The target is the YlqD protein from Domibacillus, or possibly one domain of it: MHILQTVSVVQVVTDSLKQNRMNAYEQQKRRLERETAQLLFEKKKAERGGSKQAEAAARFQIEIDQRHEKLAVVEFQISQLDQLPLGTELKERDIQSIVDIKTGDHFDGKTGGTIVVKDGVIVEIRTEG

The starting design is an 88-residue minibinder: SLEEEALRVGERAIRERGPGIVLVLITDDGEPEVYFAAPGQNMREALAGFLKELQAKLPDITPNGVFEPVAHVSRGDRTIFVVRKARQ

Predicted starting complex, target first:
């Protein structure tokens, strides 16, 4: 009989992992900053249209606030990544494996295991502990 | 909810302490923990200081998990940032 078994995948924090994730966060940060600058320009244009344009300026302000919230989250992610010790194991995801089971097999309620990945290479496979 | 309660705690802390940055940690079984950085620090520096304090205080949370931002409110010189440990 074949069943699905959940296996945890963890990533080892390395300089390469940090640099790759930091580059992605900084890119996201720069994108959000550019969007915010454009929205501020559009808001100021709407405000110069006088009180008749107040509703449009308020809509731009809502969009600006949303970008500031996303920027705060990105800043937190950058700060946390920068401080993570090398060798820390980060939970990445769960995957499914197919296992064949039969009468007489050992089954103790700890199913699956952990795959430890370091720079794209499986460096350790932990069975249930 | 715990997230709503943590945000209310952060709002109270900002009202009582004045301008600055507040981080509120949602704990599994206790009252939310509050951390404060006075004005004059930028966001990244304040968050880094909070994370160092959290890591020193809660080593079981840090070694194989990270904090997840849950909520953020920023108005002028006042900021509230709410976090919890990341799901396993």
């Amino acid at each position: 009989m074949h069943i699905l078994q959940t296996v945890s995948v963890v990533q080892v924090v390395t300089d390469s992992l940090k640099q790759n994730r930091m580059n992605a966060y900084e890119q996201q940060k720069r994108r959000l900053e550019r969007e915010t600058a454009q929205l501020l320009f559009e808001k100021k244009k709407a405000e110069r249209g006088g009180s008749k344009q107040a509703e449009a300026a308020a809509r731009f302000q809502i969009e600006i606030d949303q970008r500031h919230e996303k920027l705060a989250v990105v800043e937190f992610q950058i700060s946390q990544l920068d401080q993570l010790p090398l060798g820390t194991e980060l939970k990445e995801r769960d995957i499914q494996s197919i296992v064949d089971i039969k009468t007489g097999d050992h089954f103790d309620g700890k199913t699956g295991g952990t795959i430890v990945v370091k720079d794209g290479v499986i460096v350790e496979i932990r069975t249930e502990g | 909810s715990l997230e709503e309660e943590a945000l209310r705690v952060g709002e109270r802390a900002i009202r009582e302490r004045g301008p600055g940055i507040v981080l509120v940690l949602i704990t599994d079984d206790g009252e939310p923990e509050v951390y404060f950085a006075a004005p004059g620090q930028n966001m990244r520096e304040a968050l880094a200081g909070f994370l160092k304090e959290l890591q020193a205080k809660l080593p079981d949370i840090t070694p194989n998990g990270v904090f997840e931002p849950v909520a953020h409110v920023s108005r002028g010189d006042r900021t509230i940032f709410v976090v919890r440990k990341a799901r396993q």

The site lies mainly along a target helix, from E69 to Q83. In the starting complex, binder L47 and L51 in helix 2, F67 and P69 in strand 3, and F81 and V83 in strand 4 gather around target F76. Nearby, binder R44 forms salt bridges with target E26 and E75.

None of these binders has been made or assayed, so every structure and outcome is a computed prediction. Each variant is built on the best design so far, called the reference, and compared with it.

## Variant 1: L51V, F67P

Together, L51V and F67P are predicted to weaken binding greatly. In the starting design, binder L51 lies against target F76, S79 and Q80, while binder F67 touches F76 and makes a backbone hydrogen bond with Q80. The variant cannot be placed reliably on the target. Valine has less reach than leucine, and proline lacks the amide hydrogen used in strand pairing, so either swap could be responsible.

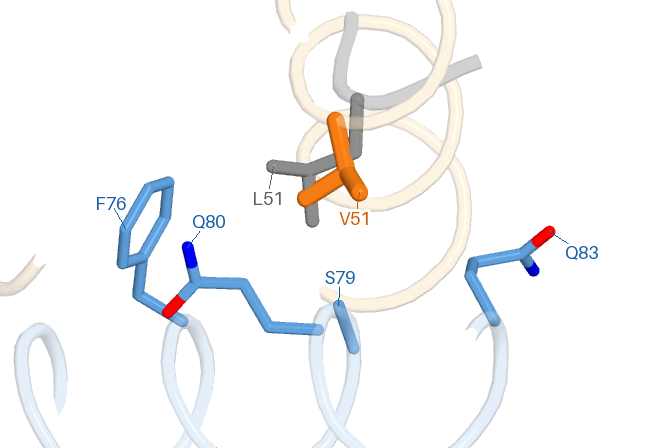
L51V is shown with the old side chain in gray, the new one in orange, and target F76, S79, Q80 and Q83 in blue. Each close-up shows one of several predicted models, with close polar atoms joined by dashes; the description keeps to bonds found in a majority of the models.

## Variant 2: K52G, N64K, F81I

With K52G, N64K and F81I, the design ranks lower. In the reference, binder K52 has a backbone hydrogen bond with target Q83, binder loop residue N64 grazes target T88, E89 and K91, and binder F81 covers target A72 and F76. The new binding geometry is uncertain. Glycine may loosen helix 2, and isoleucine may fit poorly where the ring sat.

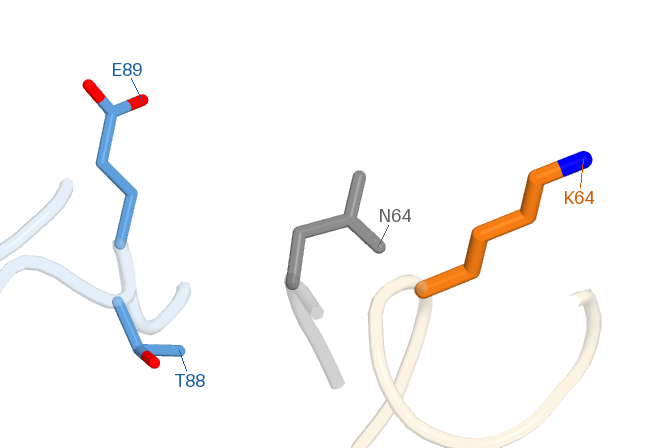
N64K appears beside target T88 and E89, with the variant laid onto the reference pose.

## Variant 3: V66A, F67L, H72N

Predicted affinity is far lower after V66A, F67L and H72N. The original binder residues rest on the target helix: V66, in a loop, against Q80, F67 against F76, and H72, in strand 3, against E69 and A72. All the replacements are smaller, which may thin the interface along its length, but no dependable model of the complex emerges to confirm this.

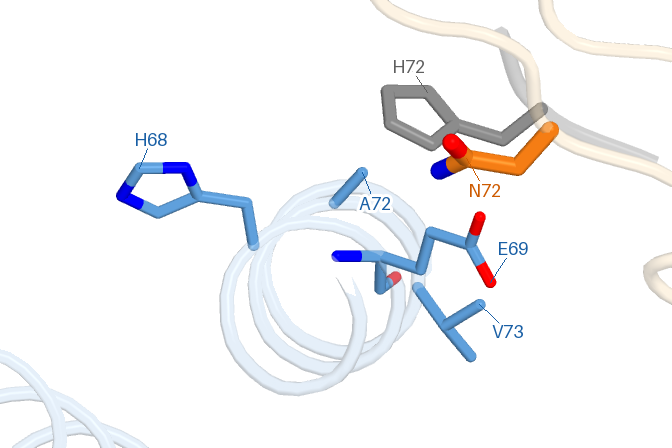
H72N is overlaid on the reference pose near target H68, E69, A72 and V73.

## Variant 4: L47G, F81Y

The pair L47G and F81Y is predicted to destabilize the complex severely. Binder L47 contacts target E75 and F76 in the reference, and glycine removes that side chain while favoring a helix less. Tyrosine at binder position 81 adds a hydroxyl that may be awkward to bury against target A72 and F76. Both explanations are tentative, since the variant finds no convincing placement.

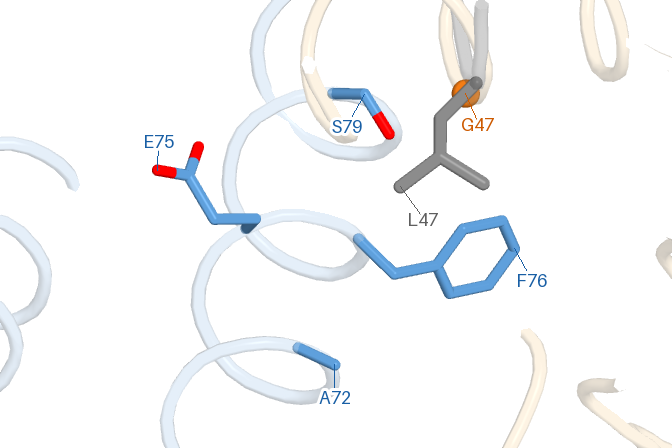
L47G is drawn with target A72, E75, F76 and S79.

## Variant 5: L47Y, V73R

The binder swaps L47Y and V73R are predicted to strengthen binding greatly, and this variant becomes the reference. Where leucine met target E75 and F76, binder Y47 spans target F76, S79, Q80 and Q83 and hydrogen-bonds to Q80. In strand 3, binder R73 just reaches target E69, whereas the valine had no lasting partner.

The binder also shifts on the site. Its L23 and M43 move onto target F76, its L51 leaves F76 and gains target Q83, and its R44 gives up the salt bridge to target E75 but escapes the like charge of target K29. The broad aromatic contact at position 47 looks the likelier source of the gain, although the swaps are not tested separately.

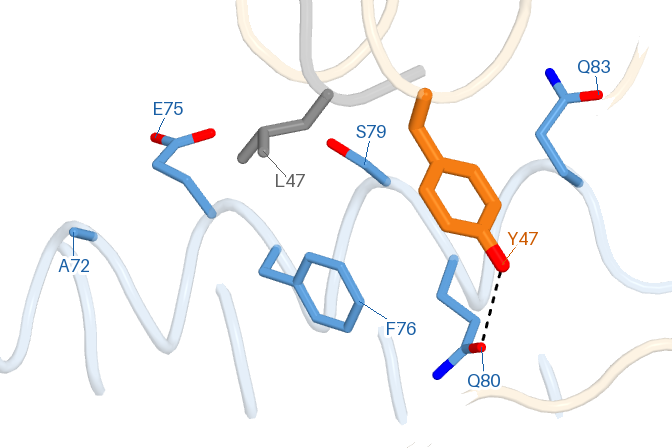
L47Y is shown among target A72, E75, F76, S79, Q80 and Q83.

## Variant 6: R44V, H72Y, F81M

A variant carrying R44V, H72Y and F81M underperforms the new reference in silico. Binder V44 keeps the backbone hydrogen bond with target S79 but loses the arginine's packing there. Binder Y72 touches target E69 and V73 without the histidine's hydrogen bond to E69, while binder M81 keeps the ring's partners, target A72, V73 and F76. The losses may outweigh the packing gained by binder F67 and P69.

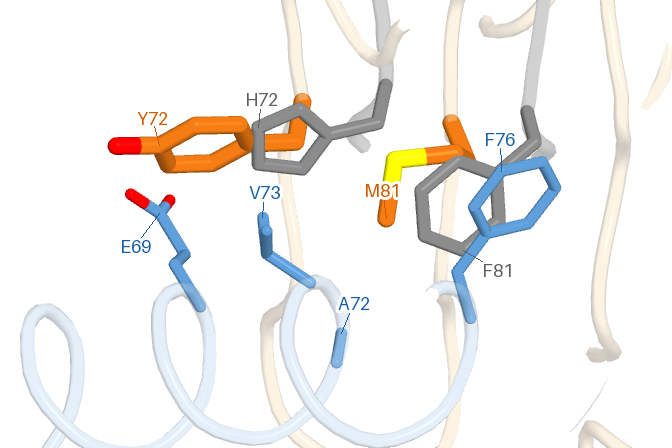
F81M and H72Y face target E69, A72, V73 and F76.

## Variant 7: A48E, R73G, F81Q

Combining A48E, R73G and F81Q gives a much lower predicted affinity. Binder A48 and R73 only brush target Q83 and E69, respectively, but binder F81 sits on the nonpolar patch of target A72, V73 and F76. Polar glutamine probably suits that patch poorly, and glycine may make strand 3 too flexible. How the variant would dock is unresolved.

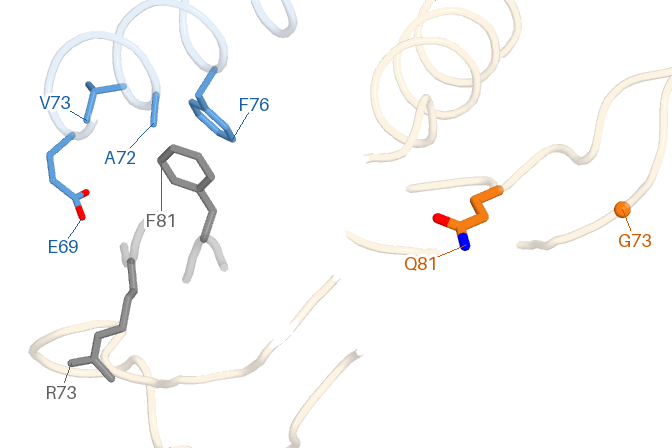
F81Q and R73G are superimposed on the reference pose beside target E69, A72, V73 and F76.

## Variant 8: L51S, H72Y

L51S with H72Y is predicted to weaken binding. Binder L51 leans on target Q83, whereas the short serine holds no consistent contact. Binder Y72 lies against target E69 and A72, again without the histidine's hydrogen bond, and the backbone hydrogen bond between binder S74 and target E69 also disappears. A new contact from binder F67 to target F76 apparently does not compensate.

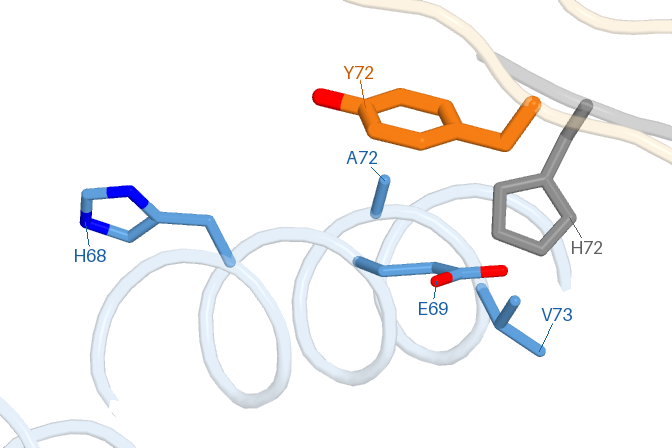
H72Y is shown next to target H68, E69, A72 and V73.

## Variant 9: M43R, Y47R, P69R

The design with M43R, Y47R and P69R ranks far lower. Each replaced binder residue touches target F76, and Y47 also supplies a hydrogen bond to target Q80. Surrounding a phenyl ring with charged groups that prefer water is probably costly, consistent with the lack of a well-defined complex.

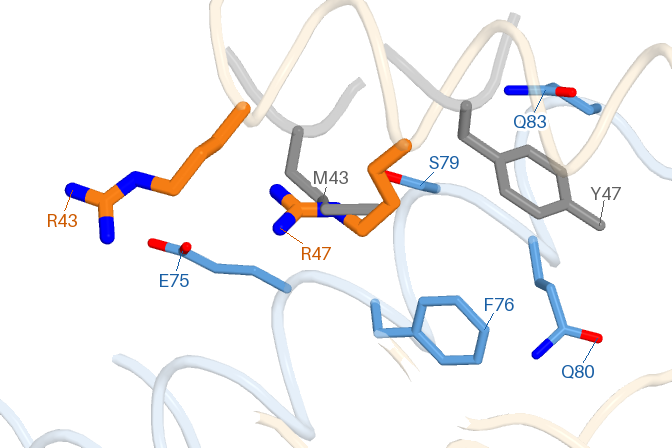
Y47R and M43R are drawn with target E75, F76, S79, Q80 and Q83.

## Variant 10: G10A, F81V

G10A and F81V leave predicted affinity about the same, and the reference is retained. Binder position 10, in helix 1, makes no persistent target contact with either residue. Binder V81 keeps target A72 but no longer reaches target V73 or F76, and binder L51 loses target Q83. Meanwhile binder F67, P69 and S74 gain contact with target F76, V73 and H68, respectively, suggesting that strand 3 makes up for the smaller side chain.

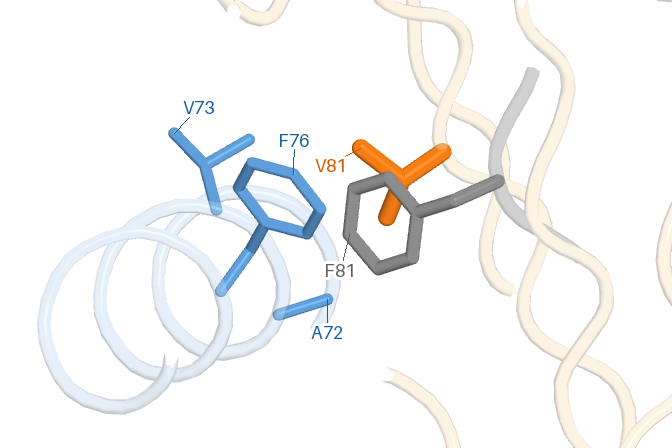
F81V sits opposite target A72, V73 and F76.

## Variant 11: L23V, Y47F

Predicted affinity is lower with L23V and Y47F. Binder L23 reaches from strand 1 to target F76, and valine falls short. Binder F47 preserves the tyrosine's packing but cannot make its hydrogen bond to target Q80. Elsewhere, binder V66 loses target L90, and binder H72 loses its hydrogen bond to target E69. The cost cannot be assigned to either swap alone.

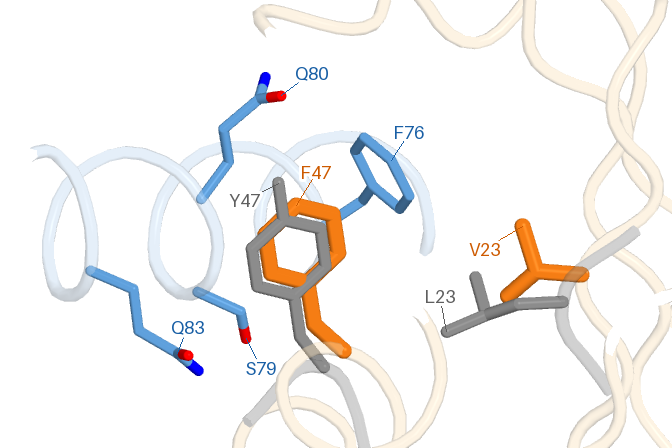
Y47F and L23V appear with target F76, S79, Q80 and Q83.

## Variant 12: L23R, L51A, Q88K

L23R, L51A and Q88K are predicted to destabilize the complex sharply. In the reference, binder L23 meets target F76, binder L51 meets target Q83, and the binder's terminal Q88 skims target E89. With no trustworthy pose to inspect, the plausible causes are a charge beside the target's ring and reduced packing from helix 2.

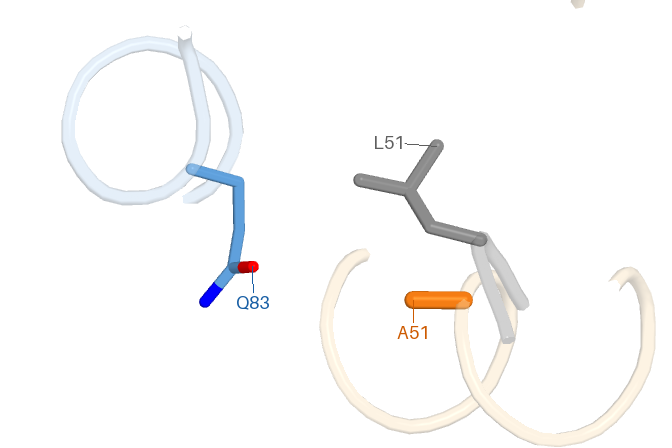
L51A is shown near target Q83, with the variant placed in the reference pose.

## Variant 13: Y47F, H72A, F81V

With Y47F, H72A and F81V, the design outperforms the reference in silico, and all three swaps are carried forward. Binder F47 still covers target F76, S79, Q80 and Q83, though without the hydrogen bond. Binder A72 rests against target E69, replacing the histidine's hydrogen bond there and giving up target V73. Binder V81 holds target A72 and F76, also letting go of V73.

Binder F67, P69 and S74 gain packing against target F76, V73 and H68, as in variant 10. Smaller side chains at positions 72 and 81 may together let the sheet settle closer to the target helix. No single swap can take the credit, but the hydroxyl at position 47 appears dispensable in this setting.

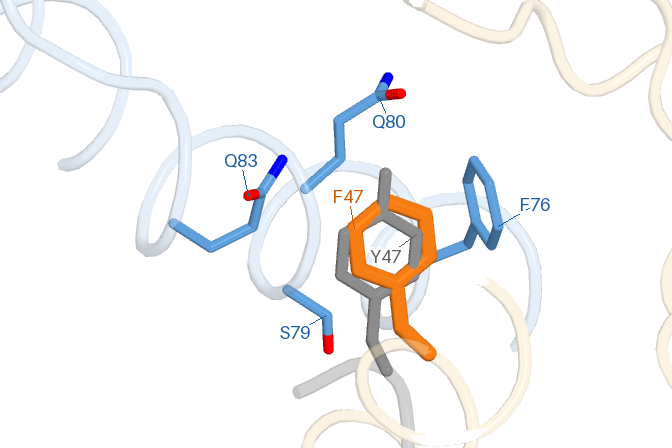
Y47F is drawn against target F76, S79, Q80 and Q83.

## Variant 14: F47Y, V81P

After F47Y and V81P, the design ranks far lower. Binder P81 scarcely reaches target A72 and loses the valine's contact with target F76. The pose shifts, so that binder Y47 meets target E75 and F76 and abandons S79, Q80 and Q83. Binder R44 regains its starting salt bridges, but binder M43, S74 and R75 lose target F76, H68 and D65, respectively. Since tyrosine is accommodated in variant 5, distortion of strand 4 by proline is the more likely cause.

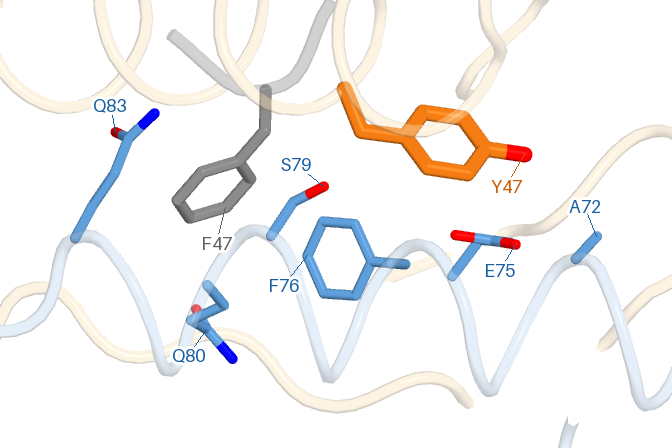
F47Y is shown with target A72, E75, F76, S79, Q80 and Q83.

## Variant 15: R44K, V66M, V81K

R44K, V66M and V81K are predicted to weaken binding by a wide margin. In the reference, binder R44 has a backbone hydrogen bond with target S79 and a salt bridge with target D82, and binder V66 touches target L90. Their replacements are fairly conservative, whereas lysine at binder position 81 brings a charge toward nonpolar target A72 and F76. That mismatch is the leading suspect, though the modelled arrangement is too uncertain to show it.

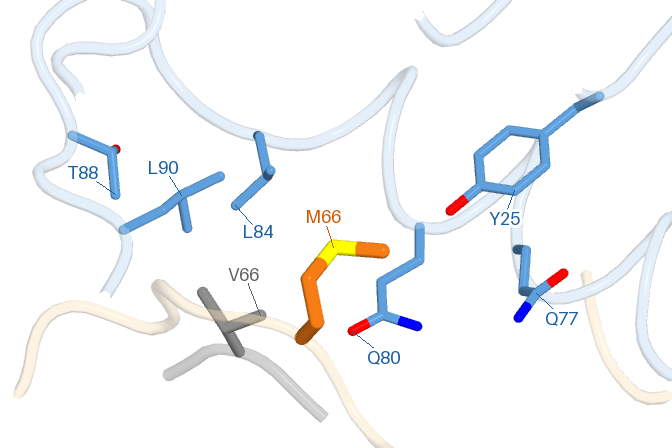
V66M appears among target Y25, Q77, Q80, L84, T88 and L90.

## Variant 16: M43S, S74A, Q88R

The variant with M43S, S74A and Q88R ranks about level with the reference and is not kept. Binder S43 only grazes target E75, where methionine lay against E75 and F76. Binder A74 keeps target H68 and adds E69, while binder position 88 stays in marginal contact with target K91. Binder F47 loses target S79, Q80 and Q83, but binder R44 gains salt bridges to target E26 and E75, close to the like charge of K29. These changes appear to cancel.

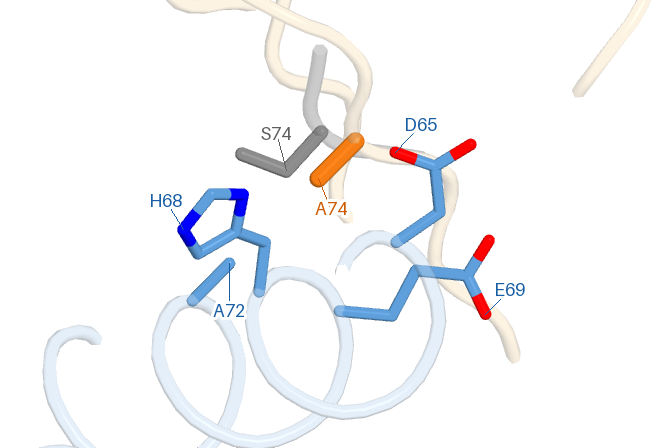
S74A is drawn beside target D65, H68, E69 and A72.

## Variant 17: P69T, T79L, V83R

Predicted affinity is much lower with P69T, T79L and V83R. In the reference, binder P69 contacts target V73 and F76, binder V83 also meets F76, and binder T79, in strand 4, lightly touches target A72. The variant has no clear binding mode. Arginine beside the target's ring is a plausible cause, though the other swaps may also disturb the fit of the sheet.

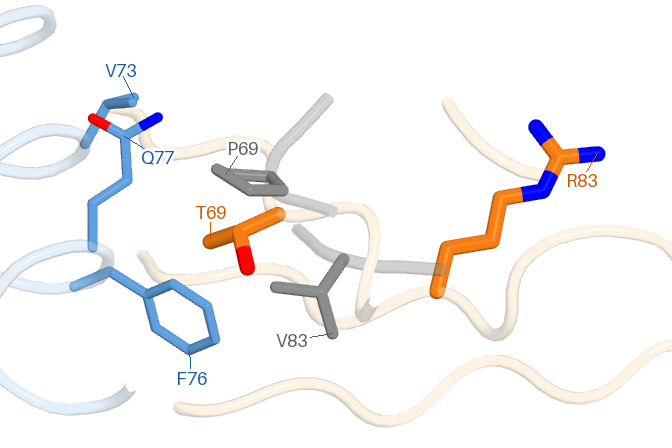
P69T and V83R are laid onto the reference pose near target V73, F76 and Q77.

## What the target asks of a binder

The best design overall is variant 13: SLEEEALRVGERAIRERGPGIVLVLITDDGEPEVYFAAPGQNMREAFAGFLKELQAKLPDITPNGVFEPVAARSRGDRTIVVVRKARQ

It differs from the start by L47F, H72A, V73R and F81V, ranks far higher, and has a confidently predicted interface.

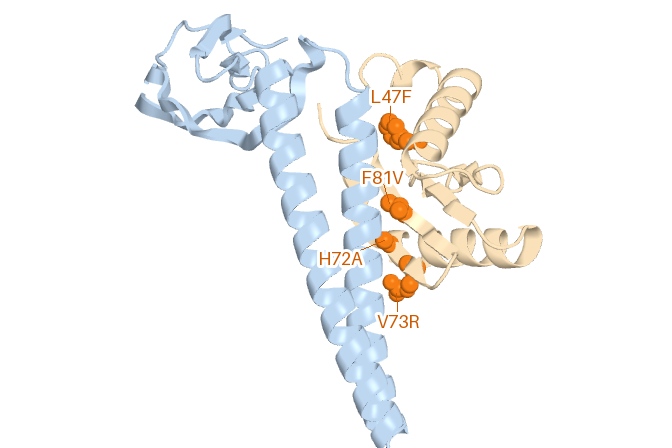
The whole final complex is shown with the target in pale blue, the binder in pale orange, and the side chains that differ from the start as orange spheres.

The predictions favor a nonpolar enclosure for target F76, built from binder L23, M43, F47, F67, P69, V81 and V83. Position 47 does best with an aromatic ring that can extend to target S79, Q80 and Q83. Leucine at binder position 51 and valine at 66 continue the packing onto target Q83 and L90. On the sheet, small nonpolar residues at binder positions 72 and 81 are favored in combination with F47, while position 43 tolerates serine in at least one setting.

Around this center, the best model pairs binder R44, R73 and R75 with the acidic target residues D82, E69 and D65, although the value of each salt bridge is not isolated. The predictions disfavor variants that bring charge into the enclosure, introduce proline at binder position 67 or 81, put glycine into helix 2 or strand 3, or shorten binder L23 or L51. Each of these cautions rests on swaps made in combination.